# Mutations in a minibinder against a DUF2294 family protein

A lone tryptophan sat in a largely helical surface of the target, a DUF2294 family protein from Cyanobacteriota, facing a 64-residue, three-helix minibinder. All structures and binding effects described here were predicted by computation, and none was measured.

Target sequence: MTLSNPDLFNLERQIARTIQDFYDRLLGVSQSQVSCHLSNQILTIVIENSISIPEKLTLTSRESNAVLRWRSQLETAIQSQIRSAIEAKLKVPVLDVLIDTNLQAQRTGLILILESIPTALTNPT

Starting binder: SSSSSSSSEEEDALLRRVARRHLREHPDEFEEFLRELEDYVRAHPGPEARAFRRTLRIMEAVRA

Modelled complex:
């Protein structure tokens, strides 16, 4: 019934690590925890503790959204990088990347819509 | 685990594109963010601020 595939688990872990490295390197987010779930043509990614220290400082100010606007523009720009990394790992095209951040929960969500079901999911032995 | 050395130029190019767009569209917020980064980097000389030093360097270059 449910997929309990070691290859799927390893693939999800690789994706999570790639995303974690992206957020650490570009946004300065340390100690994030990334979870990833691939079901059929939908890849869901959740990043806990996705807010960097400068962003936390801006939130306490309430006089400035400069850090948050930077983050939003950066996330929009990295969608192509994320698409490429996921396509390389899953070997299927990505049709859409949706990304949003809940600042109060310090959590970021990504949903990627795939063109097809990755081969790793269609070939259990 | 050192497979990320070639991605550094791509990341810099991405940061430059974002910084240029930010400066064009929201110049006051660009300057405010730059100031926040300067304050943070000054207060944190260790490796935990590496990503912020990178961003600060890019934004300073774009502003020039």
């Amino acid at each position: 019934m449910t997929l309990s595939n070691p290859d799927l688990f390893n693939l999800e872990r690789q994706i999570a690590r790639t995303i974690q490295d992206f957020y650490d390197r570009l946004l300065g987010v340390s100690q994030s925890q990334v979870s990833c779930h691939l079901s059929n043509q939908i890849l869901t990614i959740v990043i806990e503790n996705s807010i960097s220290i400068p962003e936390k400082l801006t939130l306490t100010s309430r006089e400035s959204n400069a850090v948050l606007r930077w983050r939003s523009q950066l996330e929009t720009a990295i969608q192509s990088q994320i698409r490429s990394a996921i396509e390389a790992k899953l070997k299927v095209p990505v049709l859409d990347v949706l990304i949003d951040t809940n600042l109060q929960a310090q959590r970021t969500g990504l949903i990627l819509i795939l063109e097809s079901i990755p081969t790793a999911l269609t070939n259990p032995t | 685990s050192s497979s990320s050395s070639s991605s550094s130029e791509e990341e810099d190019a991405l940061l430059r594109r974002v910084a240029r767009r930010h400066l064009r569209e929201h110049p006051d917020e660009f300057e405010e963010f730059l100031r926040e980064l300067e304050d943070y980097v000054r207060a944190h000389p260790g490796p935990e601020a590496r990503a912020f030093r990178r961003t600060l360097r890019i934004m300073e270059a774009v502003r020039a």

Initially, binder L15, V18, A19, H22, F33 and T55 surrounded that tryptophan, target W70. Binder E11 and E29 formed salt bridges with target R25 and R69, respectively. Every mutation below was in the binder and was made on the current lead, at first the starting design.

Design 1. S7E/T55I ranked lower than the starting design. Position 7 in helix 1 only grazed target R25 with either side chain, and I55 in helix 3 met target W70 as threonine had. Binder H22 lost contact with target R69, but the mutated residues offered no clear explanation.

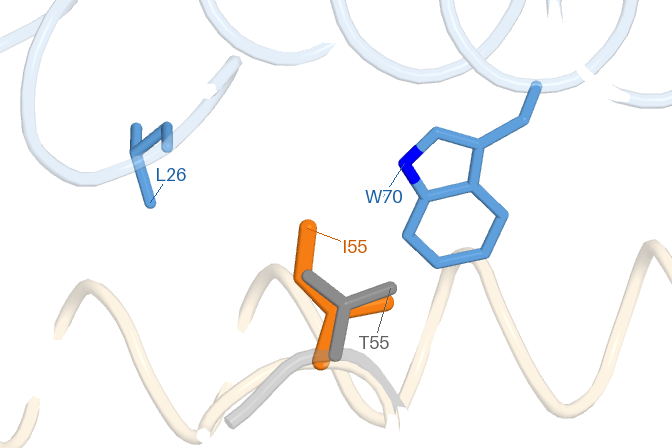
T55I near target L26 and W70, with the old side chain gray, the new one orange and target residues blue. Only one of the repeated predictions is pictured each time, with dashes for its possible hydrogen bonds; a bond that most other predictions lack is treated as absent in the text.

Design 2. L14P/A51K ranked far lower, and no reliable complex was predicted. L14 had rested against target A77 and I78, while A51 in helix 3 had skimmed target D24, R25 and G28. Proline may have disrupted helix 1, although the lysine could also have contributed.

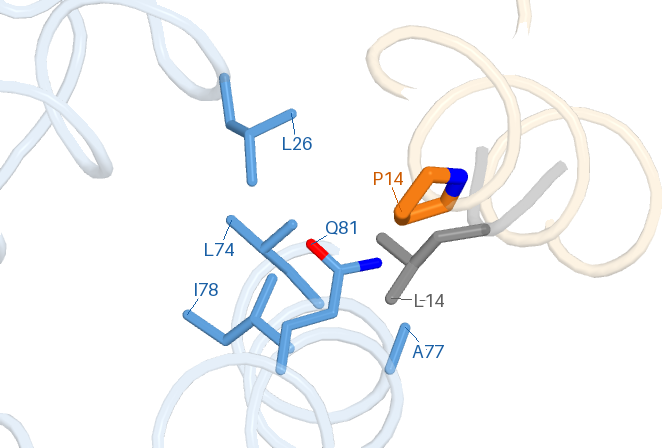
L14P with target L26, L74, A77, I78 and Q81.

Design 3. E32I/F33Y came out ahead in the prediction and became the current lead. In helix 2, I32 exchanged a hydrogen bond to target S64 for packing against E63, and retained A66. Y33 kept target W70 but left A66 and V67. Tyrosine's hydroxyl may have suited the partly polar surroundings, but neither mutation was tested alone.

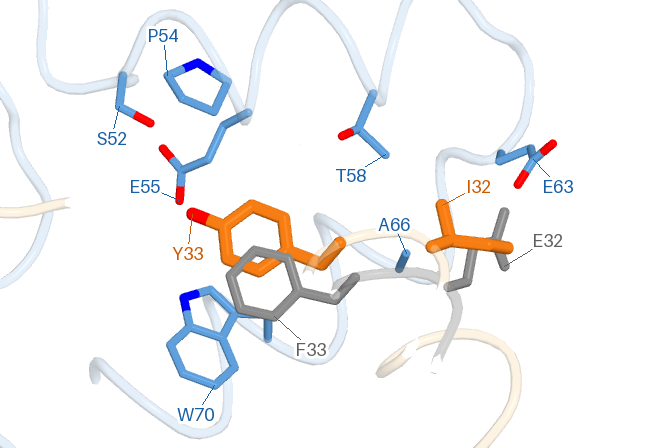
F33Y and E32I with target P54, T58, E63, A66 and W70.

Design 4. With E29D/F52D, predicted binding was stronger, and both were carried forward. The shorter D29 in helix 2 preserved the salt bridge to target R69. D52 in helix 3 retained only P54 from the phenylalanine's contacts with target L27, G28, S52 and P54. Binder A51 now reached target L27 and binder Y33 reached target P54, suggesting that removing the ring let its neighbors settle closer.

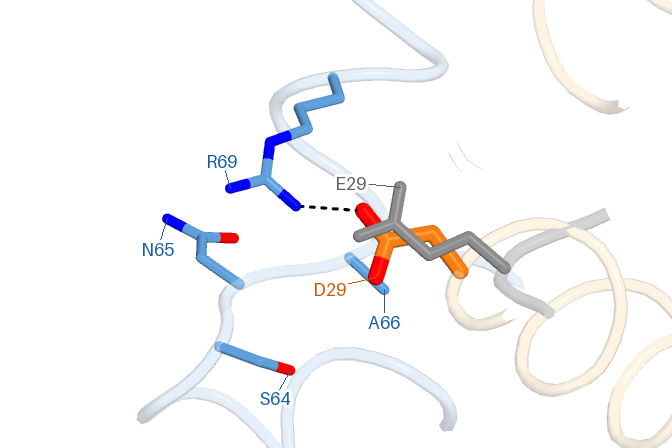
E29D with target S64, N65, A66 and R69.

Design 5. L14A/E36K ranked about level with the current lead and was not kept. A14 held target A77 but lost I78 and Q81, and K36 in helix 2 held target T58 but lost L57. New contacts, from binder E10 to target Q81 and binder E11 to target F22, may have compensated.

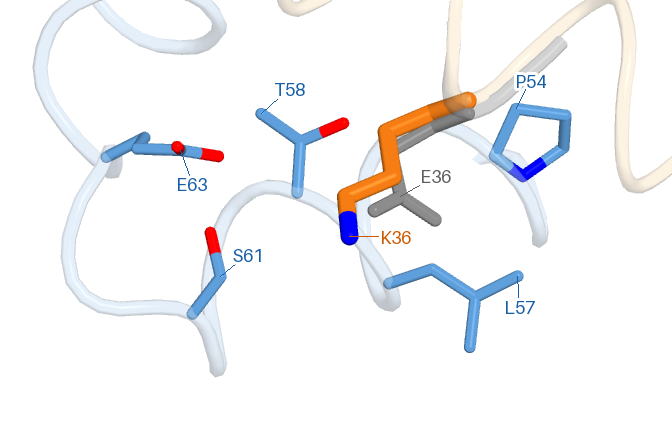
E36K with target P54, L57, T58, S61 and E63.

Design 6. L14F/R54A ranked much worse. F14 added target L26 and L74 to the leucine's contacts, while A54 in helix 3 gave up a hydrogen bond to the backbone of target R25. Either crowding by the ring or the missing bond could have outweighed the wider packing.

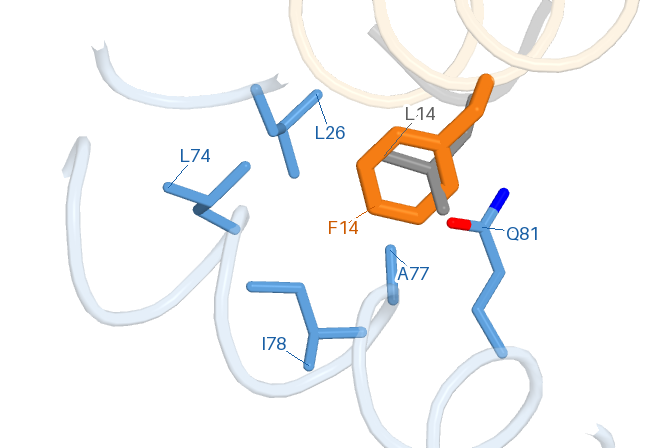
L14F with target L26, L74, A77, I78 and Q81.

Design 7. V18A/H22L ranked higher and became the current lead. In helix 1, A18 stayed against target W70 and Q73 but released L74. L22 replaced a hydrogen bond to target Q73 with packing, and kept R69 and W70. A small residue beside a nonpolar one plausibly fitted the tryptophan better. Binder D29 and Y33 also gained target N65 and T58, respectively.

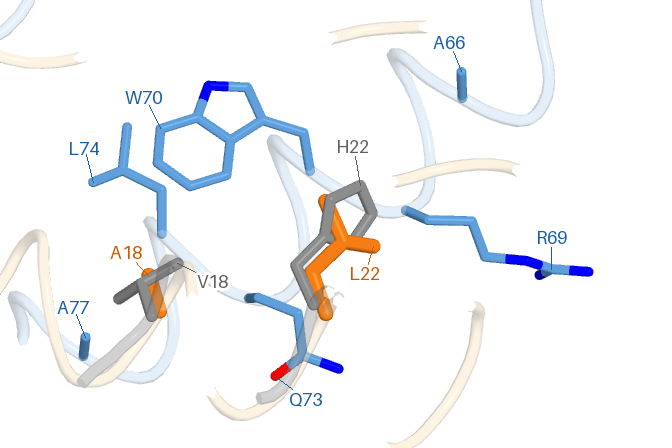
V18A and H22L with target R69, W70, Q73 and L74.

Design 8. E11Y/D29W fell far behind in the prediction, with no dependable binding arrangement. E11 in helix 1 had paired with target R25, and D29 with target R69. Bulky, uncharged rings could preserve neither salt bridge, a likely reason for the decline.

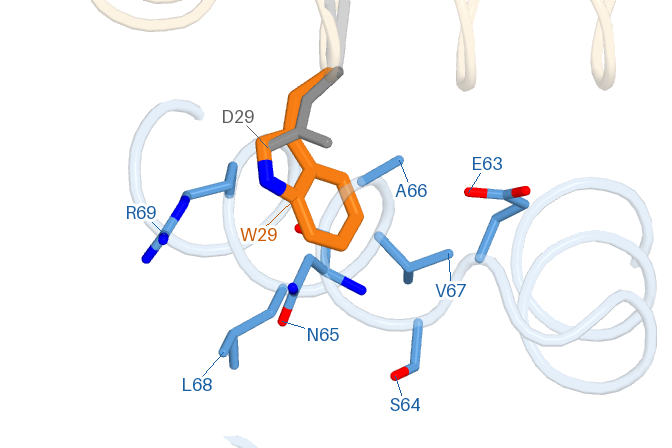
D29W laid onto the earlier design's pose, with target N65, A66 and R69.

Design 9. For E11K/A51P, predicted binding was much weaker, and the binder could not be placed with confidence. Lysine put a positive charge where glutamate had paired with target R25. Proline replaced an alanine that lay against target L27 and may have distorted helix 3. Either change could have been responsible.

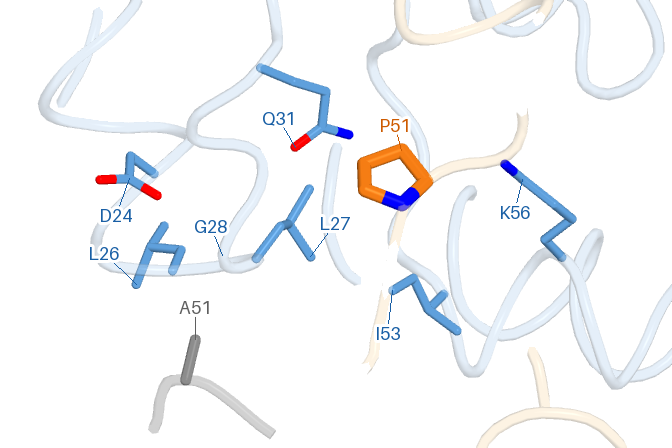
A51P laid onto the earlier design's pose, with target D24, L26, L27 and G28.

Design 10. R17A/E25T left the ranking essentially unchanged and was set aside. In helix 1, R17 had only brushed target A77, so alanine had little to lose. T25 lost the glutamate's hydrogen bond to target Q73, but binder R21 formed one instead, perhaps offsetting the loss.

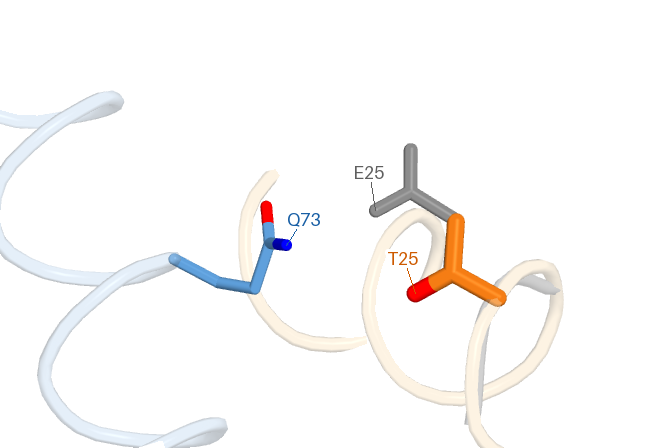
E25T with target Q73.

Design 11. H26F/D52I ranked worse than the current lead. In the loop after helix 1, F26 still lay against target R69 but lacked the histidine's hydrogen bond. I52 touched target P54 as aspartate had, while neighboring A51 lost target L27. The added hydrophobicity apparently did not repay these losses.

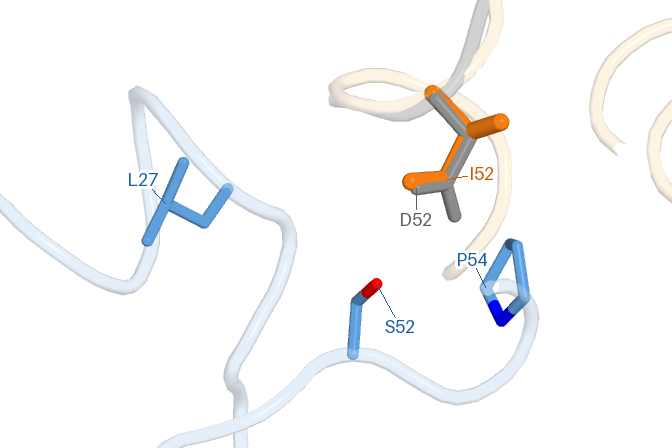
D52I with target L27, S52 and P54.

Design 12. Predicted binding weakened sharply with Y40I/A51W. In helix 2, I40 met target L57 in place of the tyrosine's partners, I53 and P54. W51 lay against target R25 and G28 instead of L27. Binder Y33 also lost target P54, suggesting that the binder sat differently along this edge.

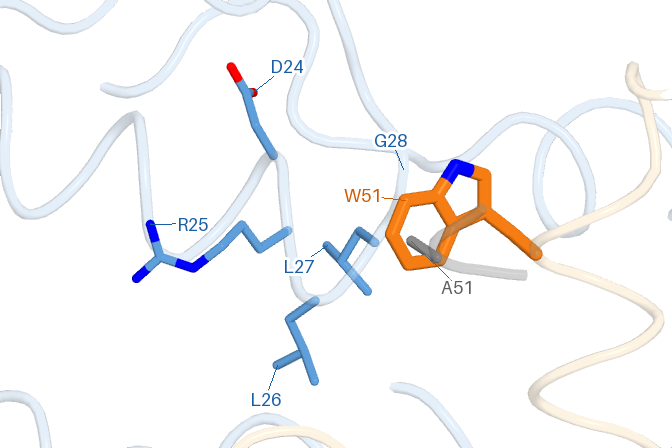
A51W with target D24, R25, L26, L27 and G28.

Design 13. H26K/Y33I came out behind in the prediction. K26 replaced the hydrogen bond to target R69 with a nearby like charge. I33 kept target W70 but traded P54, E55 and T58 for A66 and V67, recalling the original phenylalanine. Repulsion and shorter reach were both plausible costs.

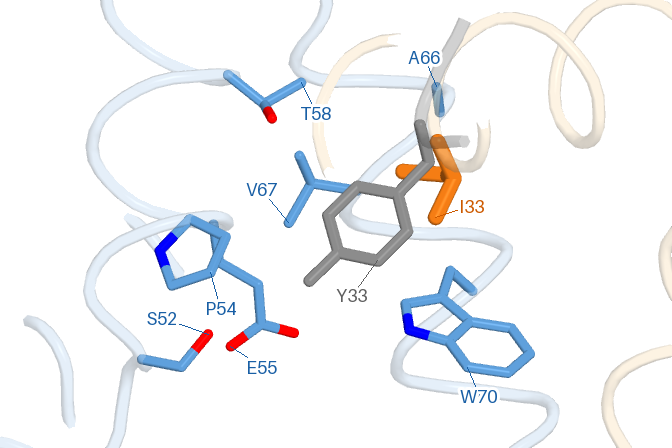
Y33I with target P54, E55, T58, A66, V67 and W70.

Design 14. L14K/Y40L ranked far below the current lead and yielded no credible complex. L14 had been nestled against target F22, I78 and Q81, a mostly nonpolar patch probably ill suited to a charge. Position 40 also lost the ring that had covered target I53 and P54.

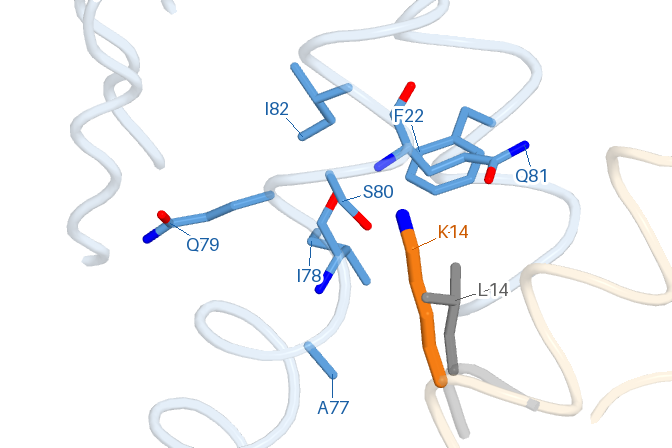
L14K laid onto the earlier design's pose, with target F22, A77, I78 and Q81.

Design 15. H26D/D52Q ranked lower. D26 formed a salt bridge with target R69, and Q52 added a hydrogen bond to the backbone of target L27. However, binder Y33 lost target P54 and T58, so the new polar bonds may have come at the expense of packing.

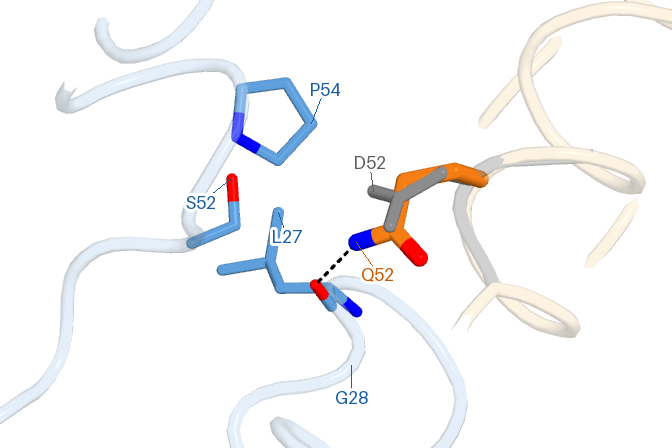
D52Q with target L27, G28, S52 and P54.

Design 16. A18Y/D29F ranked much lower, leaving the binder's position uncertain. Tyrosine probably overfilled the space against target W70 and Q73, which had accommodated valine and alanine. Phenylalanine at 29 could not maintain the salt bridge to target R69.

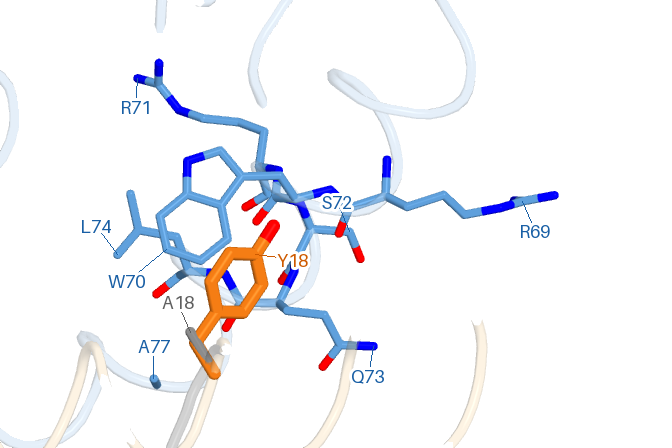
A18Y laid onto the earlier design's pose, with target R69, W70, Q73 and L74.

Design 7 was the best overall. It carried V18A/H22L/E29D/E32I/F33Y/F52D, ranked far higher than the starting design and had a confidently predicted interface.

Final binder: SSSSSSSSEEEDALLRRAARRLLREHPDDFEIYLRELEDYVRAHPGPEARADRRTLRIMEAVRA

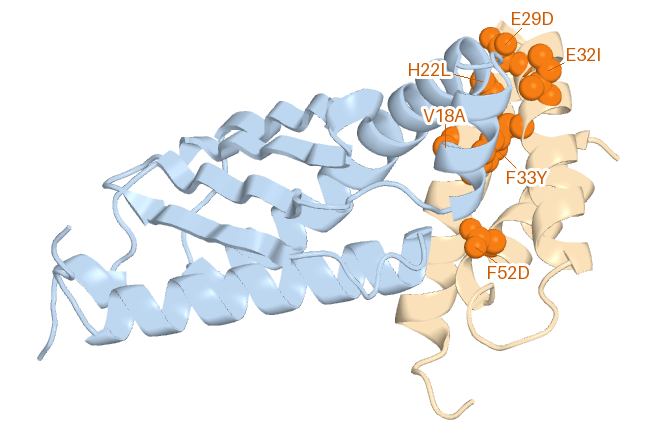
The final complex, with the target pale blue, the binder pale orange and side chains that differ from the start as orange spheres.

Because mutations came in pairs, preferences at single positions remained inferences. The predictions favored close, mostly nonpolar packing around target W70, supplied by binder L15, a small residue at 18, leucine at 22, tyrosine at 33 and threonine at 55. They also favored acidic residues at binder 11 and 29, facing target R25 and R69, and histidine at 26 to hydrogen bond with R69.

At the edges, the favored binder residues were leucine or alanine at 14 near target A77 and I78, isoleucine at 32 against target A66, alanine at 51 beside target L27, and tyrosine at 40 with aspartate at 52 around target P54. The predictions disfavored designs with prolines in the helices, large rings at binder 11, 14, 18, 29 or 51, or lysine facing the target's arginines or its nonpolar patch.